Scientist: The target is the copper chaperone PCu(A)C from Sphingomonas: MRGAGRMTTIWSGAAAATAMLAACSQPAELRVDSAWIRMPAAAGRPGVVYFTVHGGEAPARLIAISSAWAIRTDMHESMGGPGGMASMKPIDHVDIPARADVAFAPGGRHAMVYGINPAVHVGDTMTFTFTFADGQRIRRIARVVGPAASGPA

The starting minibinder is: SEEEARKPITPDQMEWLKQILRHVAGTGRARSLSEIVRASGRLQIQRAWNQYGLAGNPTARELLAGLFDPEKTEAEYREIARKILRILNAL

The two are predicted to dock like this:
């Protein structure tokens, strides 16, 4: 007769980690939201995409914005100018401090979108890719609004 | 599709097509454009060729085929885009 089986002792060493997870706050993550694009009033003029970047745990640098539905997107920063007219200074990056919000909004930073495909209409969406210096690429849908709009919707 | 290419090119589509061609003529970077932009660009050229009786023209066909041909150099893309623009501006 074969003898009675021995109970194998299995180490159950995992119990200590569970209580610590409930106390941790969520880490900040680099993200983009609130994206909308204002279509140009006239053919041949650029549109303008607006959005907000939310900084994560570390500083980031936005270096490019693109869409499959456009030729090019250039970033600009609003500057006060003589005669009361705002002027736009081209910029090649935007620094995103850790845990800070950086907005592209009317009266501030603009992303000028050239050569928007004529198949894009008010009421549609456009996907934009936001490229950061560390190689992260964030895709977000922008709502397409008319030339007179002051915000999304 | 051949049916979409038989539709006339609109003024907004023509202006957009000319923006694409100016970009390529200035930079030679036809391949950096998205597939959506390239496919739309080919379609608008086909519409223009059909509308103005150039679809059977061997030079017009070669220019369309070459504009986004992956085997072309940047210098060749510049020249092709310039030639297409010259034709479109003469229509």
């Amino acid at each position: 007769m074969r003898g009675a089986g021995r109970m194998t002792t299995i180490w159950s060493g995992a119990a200590a980690a569970t209580a610590m997870l409930a106390a941790c706050s969520q880490p900040a993550e680099l993200r983009v939201d609130s994206a909308w694009i204002r279509m140009p009033a006239a053919a041949g003029r650029p549109g303008v995409v607006y959005f907000t970047v939310h900084g994560g745990e570390a500083p980031a640098r936005l270096i490019a914005i693109s869409s499959a539905w456009a030729i090019r997107t250039d970033m600009h920063e609003s500057m006060g100018g003589p005669g009361g007219m705002a002027s736009m200074k081209p910029i090649d990056h935007v620094d995103i401090p850790a845990r800070a919000d950086v907005a592209f909004a009317p009266g501030g930073r603009h992303a000028m979108v050239y050569g928007i495909n004529p198949a894009v209409h008010v009421g549609d969406t456009m996907t934009f890719t936001f490229t950061f210096a560390d190689g992260q690429r964030i895709r977000r849908i922008a709502r397409v609004v008319g030339p007179a709009a002051s915000g999304p919707a | 599709s051949e049916e979409e290419a038989r539709k006339p090119i609109t003024p907004d589509q023509m202006e957009w097509l000319k923006q694409i061609l100016r970009h390529v003529a200035g930079t030679g970077r036809a391949r950096s454009l998205s597939e959506i932009v390239r496919a739309s660009g080919r379609l608008q050229i086909q519409r223009a060729w059909n509308q103005y009786g150039l679809a059977g023209n061997p030079t017009a066909r070669e220019l369309l085929a070459g504009l986004f041909d992956p085997e072309k150099t940047e210098a060749e893309y510049r020249e092709i885009a310039r030639k297409i623009l010259r034709i479109l501006n003469a229509l």

All structures and binding outcomes here are computed predictions, not measurements.

The first mutant changes the binder's aspartate 12 to asparagine, glutamine 19 to arginine, isoleucine 20 to threonine and serine 40 to tyrosine. How does it fare?

Colleague: It is expected to be a much weaker binder than the start, which remains the incumbent. Binder Ile20 originally rests against target Ile71, and Ser40 hydrogen-bonds to target Asn117, while Asp12 and Gln19 only graze the target. The mutant cannot be placed reliably, and no single mutation can be blamed.

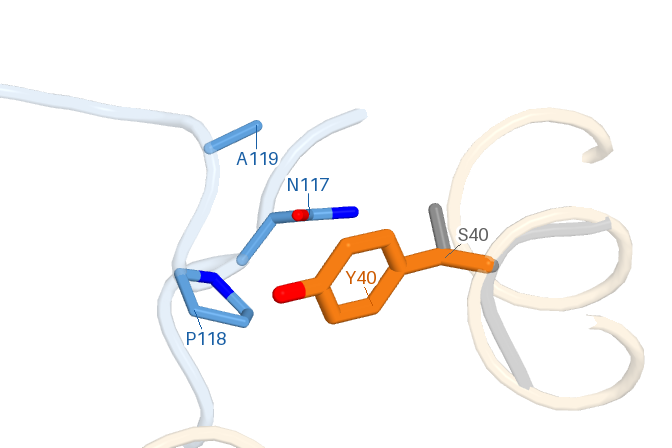
Serine 40 to tyrosine, overlaid on the earlier pose, with the old side chain gray, the new one orange and target Asn117, Pro118 and Ala119 blue. Dashes in these pictures mark polar contacts in a single prediction; the description keeps to bonds found in a majority of the models.

Scientist: What about glutamine 44 to tyrosine, in helix 3?

Colleague: A stronger binder is expected, and it becomes the incumbent. Gln44 has no lasting contact, whereas Tyr44 lies against target Pro118. Aromatic rings pair well with proline, which probably explains the gain.

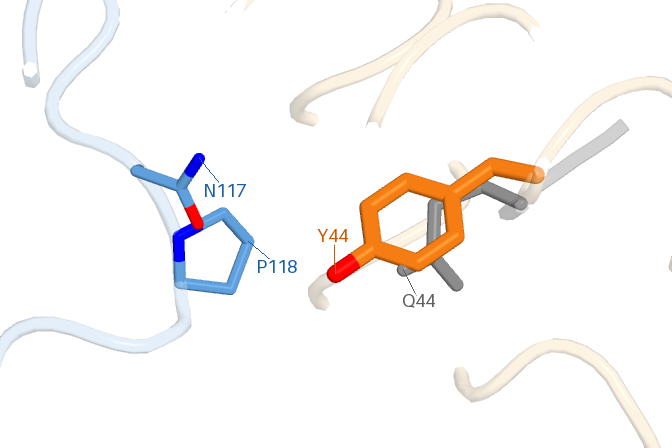
Glutamine 44 to tyrosine, beside target Asn117 and Pro118.

Scientist: And isoleucine 36 to threonine, in the same helix?

Colleague: That mutant is expected to bind far more weakly. Both side chains touch target Trp69, but threonine is smaller and more polar, so it may cover the indole ring less well.

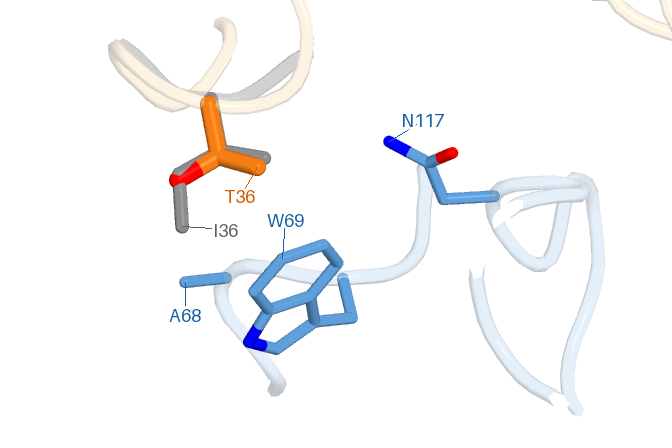
Isoleucine 36 to threonine, with target Ala68, Trp69 and Asn117.

Scientist: Suppose we combine glutamate 15 to glutamine, histidine 23 to phenylalanine, leucine 33 to tryptophan and isoleucine 36 to glutamine?

Colleague: The prediction is a much weaker binder. In the incumbent, Glu15 meets target Ala43, His23 and Leu33 meet target Ile71, and Ile36 meets target Trp69. No dependable complex emerges for the mutant, so the individual effects stay unresolved.

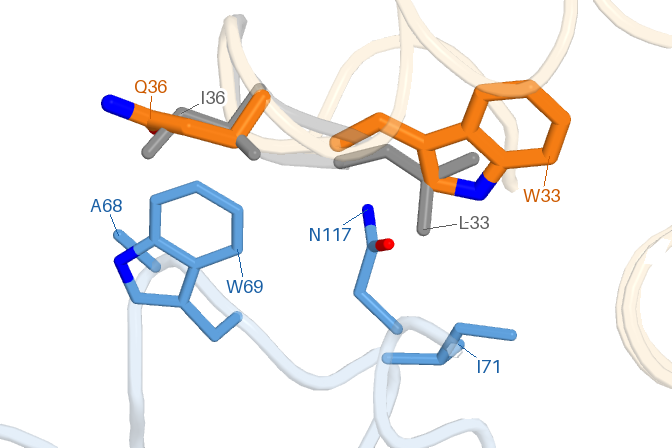
Isoleucine 36 to glutamine and leucine 33 to tryptophan, near target Ala68, Trp69 and Ile71.

Scientist: What does arginine 22 to glutamate do, in helix 2?

Colleague: It is expected to weaken binding. Neither residue keeps in contact with the target, though binder Gln13 loses its packing against target Pro118. The charge reversal may act indirectly, but the contacts don't show how.

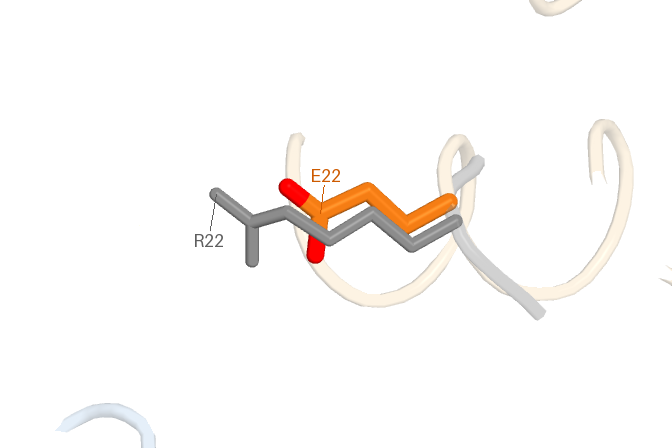
Arginine 22 to glutamate, with no target residue near enough to draw.

Scientist: How about isoleucine 36 to tyrosine?

Colleague: Expect a far weaker binder. Isoleucine sits against target Trp69, while the mutant has no trustworthy placement. The larger, hydroxyl-bearing ring plausibly fits this spot poorly.

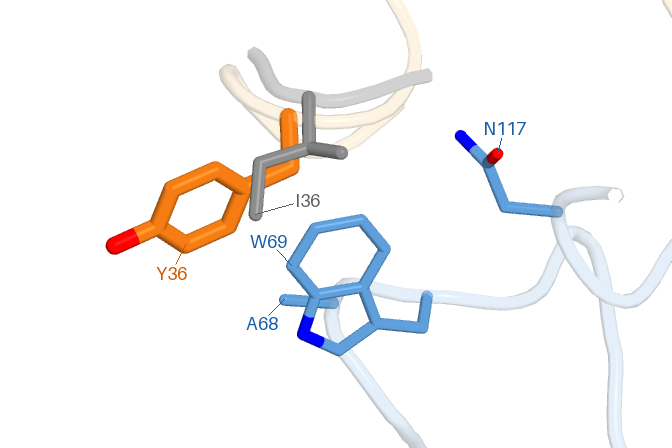
Isoleucine 36 to tyrosine, with target Ala68, Trp69 and Asn117.

Scientist: And glutamine 19 to histidine, in helix 2?

Colleague: Predicted binding is much weaker. In the incumbent, Gln19 touches target Gly44 and hydrogen-bonds to the backbone of target Gly115. Histidine gives up both and meets target Ile71 instead. Its rigid ring may suit the space beside these glycines less well than a flexible chain.

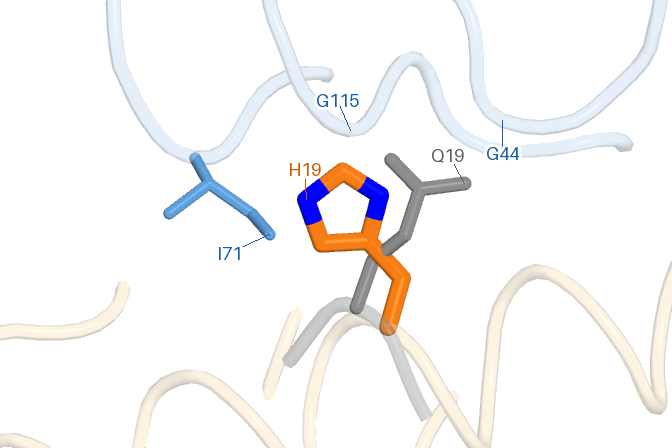
Glutamine 19 to histidine, among target Gly44, Ile71 and Gly115.

Scientist: What happens with isoleucine 36 to glutamine alone?

Colleague: It is expected to be a weaker binder. Gln36 keeps the contact with target Trp69, reaches target Ala68 and hydrogen-bonds to target Asn117. Those additions apparently don't repay the cost of putting a polar amide on a nonpolar patch.

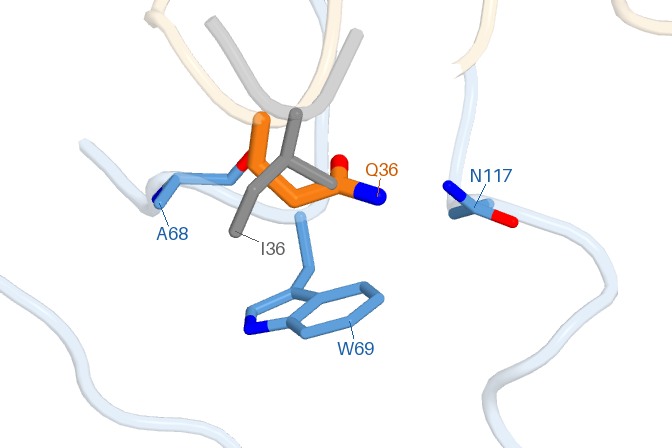
Isoleucine 36 to glutamine, with target Ala68, Trp69 and Asn117.

Scientist: Take glutamate 15 to threonine, arginine 31 to alanine, serine 32 to alanine and glutamate 71 to arginine together. What then?

Colleague: This mutant is expected to be a stronger binder, and its mutations join Tyr44 in the incumbent. Thr15, in helix 2, touches target Ala43 as glutamate does, and the three loop positions make no persistent contact before or after. Elsewhere, binder Trp16 gains a hydrogen bond to the backbone of target Ile116, and binder Gln19 gains one to that of target Gly44. Helix 2 may seat better, but no one mutation can take the credit.

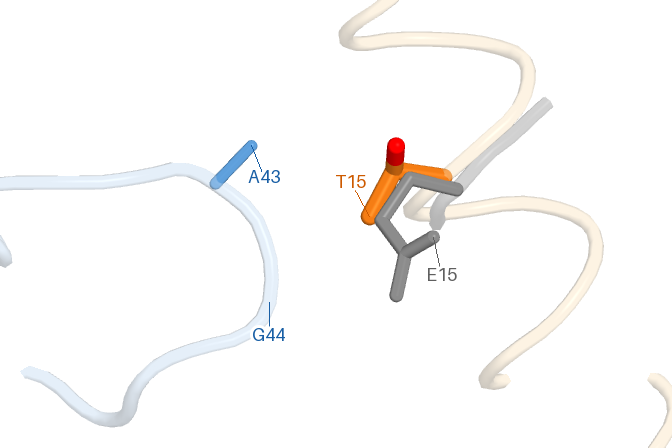
Glutamate 15 to threonine, beside target Ala43 and Gly44.

Scientist: What about glutamine 13 to glutamate, histidine 23 to asparagine, serine 40 to alanine and tyrosine 44 to arginine?

Colleague: Together they are expected to make a far weaker binder. The incumbent's Gln13 and Tyr44 lean on target Pro118, His23 on target Ile71, and Ser40 hydrogen-bonds to target Asn117. Alanine lacks serine's hydroxyl, but without a reliable complex the loss can't be apportioned.

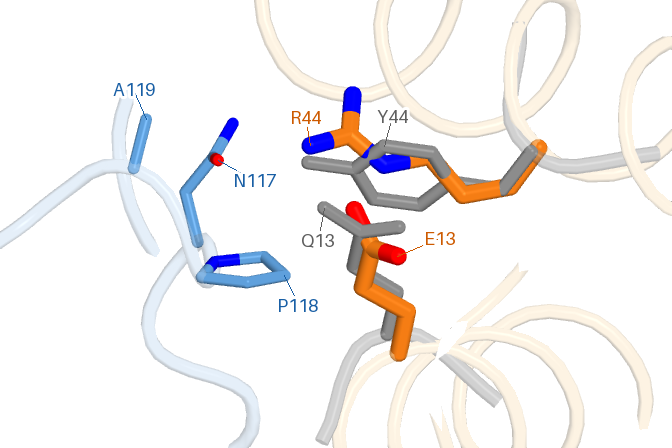
Tyrosine 44 to arginine and glutamine 13 to glutamate, near target Asn117, Pro118 and Ala119.

Scientist: How does isoleucine 36 to threonine fare in the current incumbent?

Colleague: Weaker binding is expected, though the drop is smaller than before. Both residues touch target Ala68 and Trp69, but binder Gln19 loses its hydrogen bond and packing with target Gly44. Again, threonine seems a poorer match for the nonpolar patch.

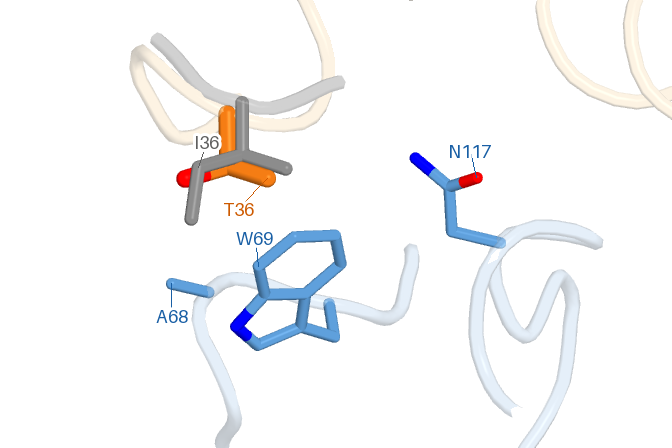
Isoleucine 36 to threonine, with target Ala68, Trp69 and Asn117.

Scientist: And changing tyrosine 44 to glutamine, the starting residue?

Colleague: That gives a weaker predicted binder. The contact with target Pro118 disappears, supporting the idea that the ring's packing matters in this background too.

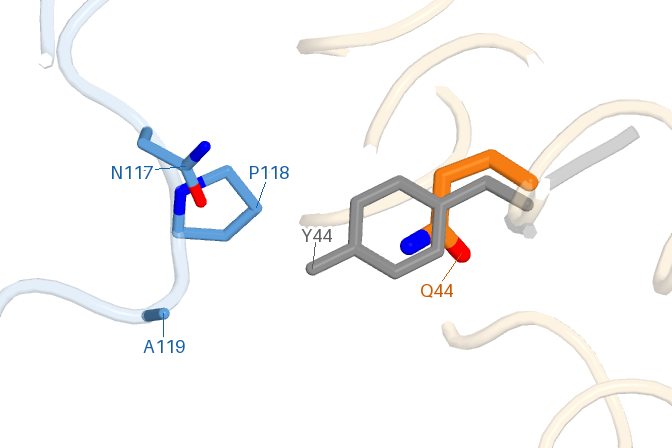
Tyrosine 44 to glutamine, beside target Asn117, Pro118 and Ala119.

Scientist: What of serine 34 to asparagine, in the loop before helix 3?

Colleague: It is expected to be a much weaker binder. Ser34 nestles against target Ala68 and hydrogen-bonds to its backbone, whereas the mutant's placement is uncertain. Such a close approach may leave no room for an amide.

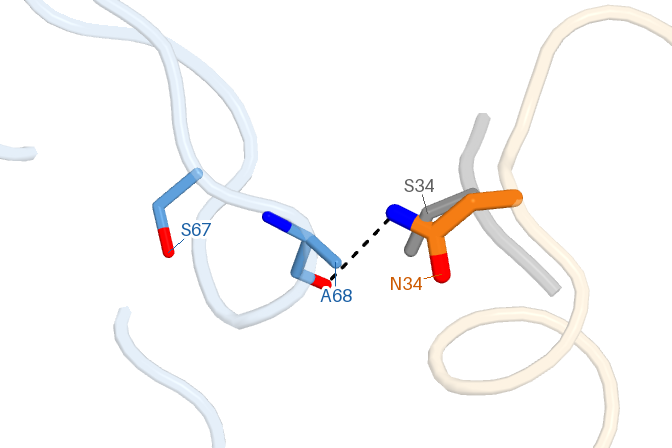
Serine 34 to asparagine, next to target Ser67 and Ala68.

Scientist: Consider glutamine 13 to valine, tryptophan 16 to threonine, valine 37 to leucine and tyrosine 44 to glutamine. What is the outcome?

Colleague: A far weaker binder is expected. The incumbent's Gln13, Trp16 and Tyr44 all meet target Pro118, and Trp16 also hydrogen-bonds to the backbone of target Gly115 and Ile116. Val37 only brushes target Ala68 and Ala70. The mutant has no convincing bound arrangement, perhaps because so much packing around that proline goes at once.

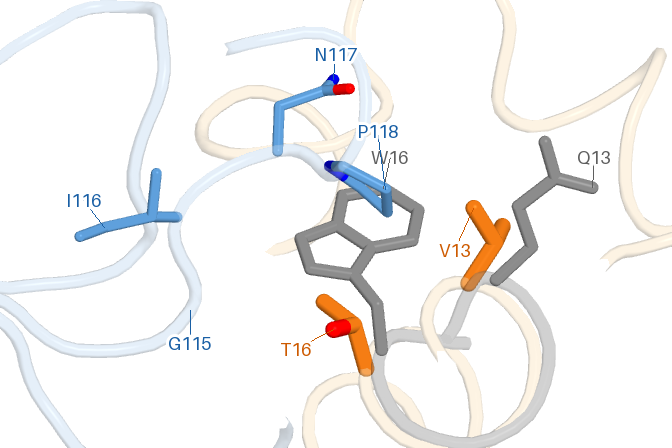
Tryptophan 16 to threonine and glutamine 13 to valine, overlaid on the earlier pose, with target Gly115 through Pro118.

Scientist: And isoleucine 20 to phenylalanine, in helix 2?

Colleague: This one is expected to bind more strongly and takes over as incumbent. Phe20 only skims target Ile71, where isoleucine packs against it. Meanwhile binder Trp16 picks up contact with Ile71 and loses its hydrogen bond to target Ile116. The benefit may therefore come indirectly, through how the tryptophan sits.

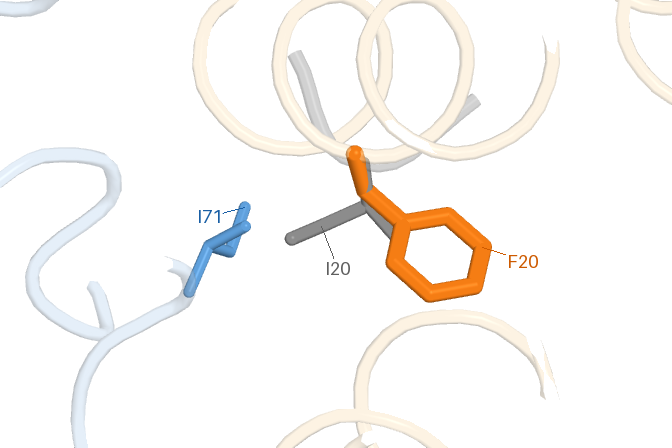
Isoleucine 20 to phenylalanine, beside target Ile71.

Scientist: What does glutamine 19 to leucine do?

Colleague: Expected binding is about the same, so the incumbent stays. Leucine keeps the packing against target Gly44 without the backbone hydrogen bond. Fit may matter more here than that bond does.

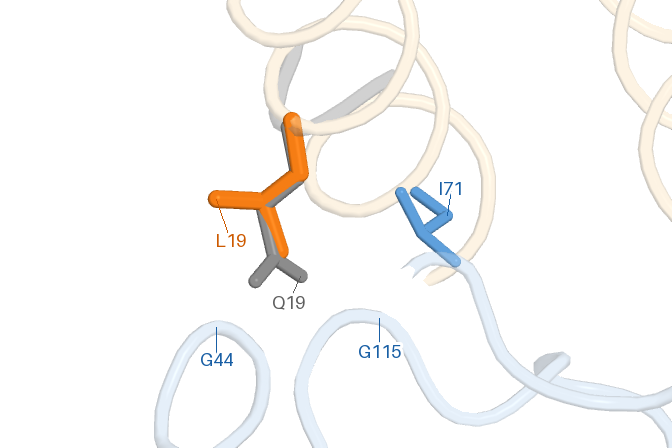
Glutamine 19 to leucine, among target Gly44, Ile71 and Gly115.

Scientist: How about tryptophan 16 to histidine?

Colleague: The mutant is expected to be a much weaker binder. His16 still touches target Ile71, Gly115 and Pro118, but loses the Asn117 contact and the hydrogen bond to Gly115. Binder Gln13 and Gln19 also stop packing against target Pro118 and Gly44, respectively. The smaller ring probably cannot span the site as indole does.

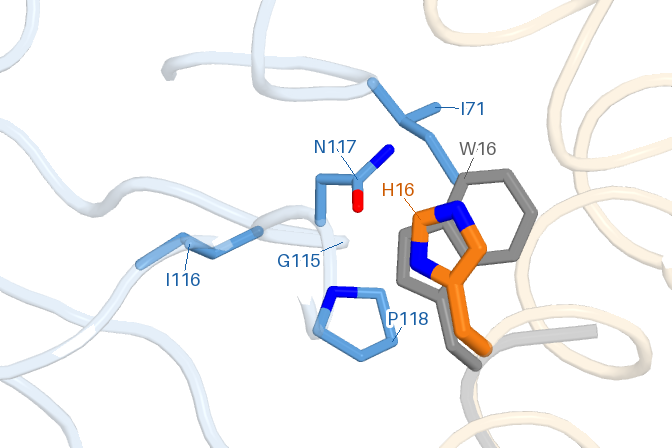
Tryptophan 16 to histidine, with target Ile71 and Gly115 through Pro118.

Scientist: Which design comes out best overall?

Colleague: The one carrying Thr15, Phe20, Ala31, Ala32, Tyr44 and Arg71, which is expected to be a far stronger binder than the start: SEEEARKPITPDQMTWLKQFLRHVAGTGRAAALSEIVRASGRLYIQRAWNQYGLAGNPTARELLAGLFDPRKTEAEYREIARKILRILNAL

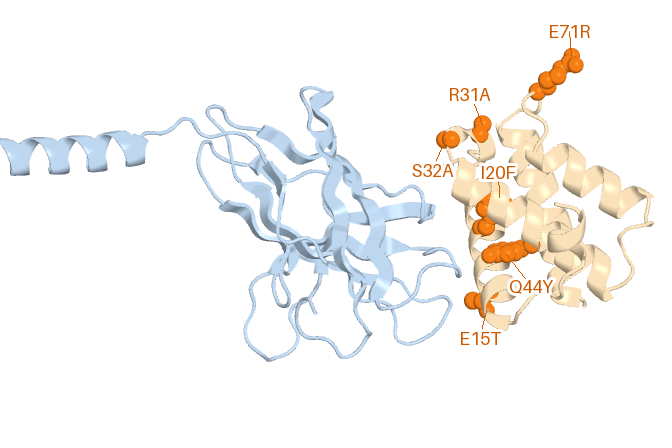
The final complex, with the target pale blue, the binder pale orange and side chains that differ from the start as orange spheres.

Scientist: So what does this target want from a binder?

Colleague: The predictions favor a large indole at binder position 16, spanning target Ile71 and the loop from Gly115 to Pro118, with phenylalanine nearby at 20. They favor tyrosine at 44 against target Pro118, a medium-sized nonpolar isoleucine at 36 against target Ala68 and Trp69, and a small serine at 34 bonding to the Ala68 backbone. Position 19 accepts glutamine or leucine beside target Gly44. Binder Gln13, Thr15, His23 and Ser40 complete the interface, though no mutant isolates their roles.

The predictions argue against polar or bulky replacements at 36, histidine at 16 or 19, asparagine at 34, glutamate at 22 and removing the ring at 44. On this surface, they appear to favor well-fitted packing over simply adding hydrogen bonds.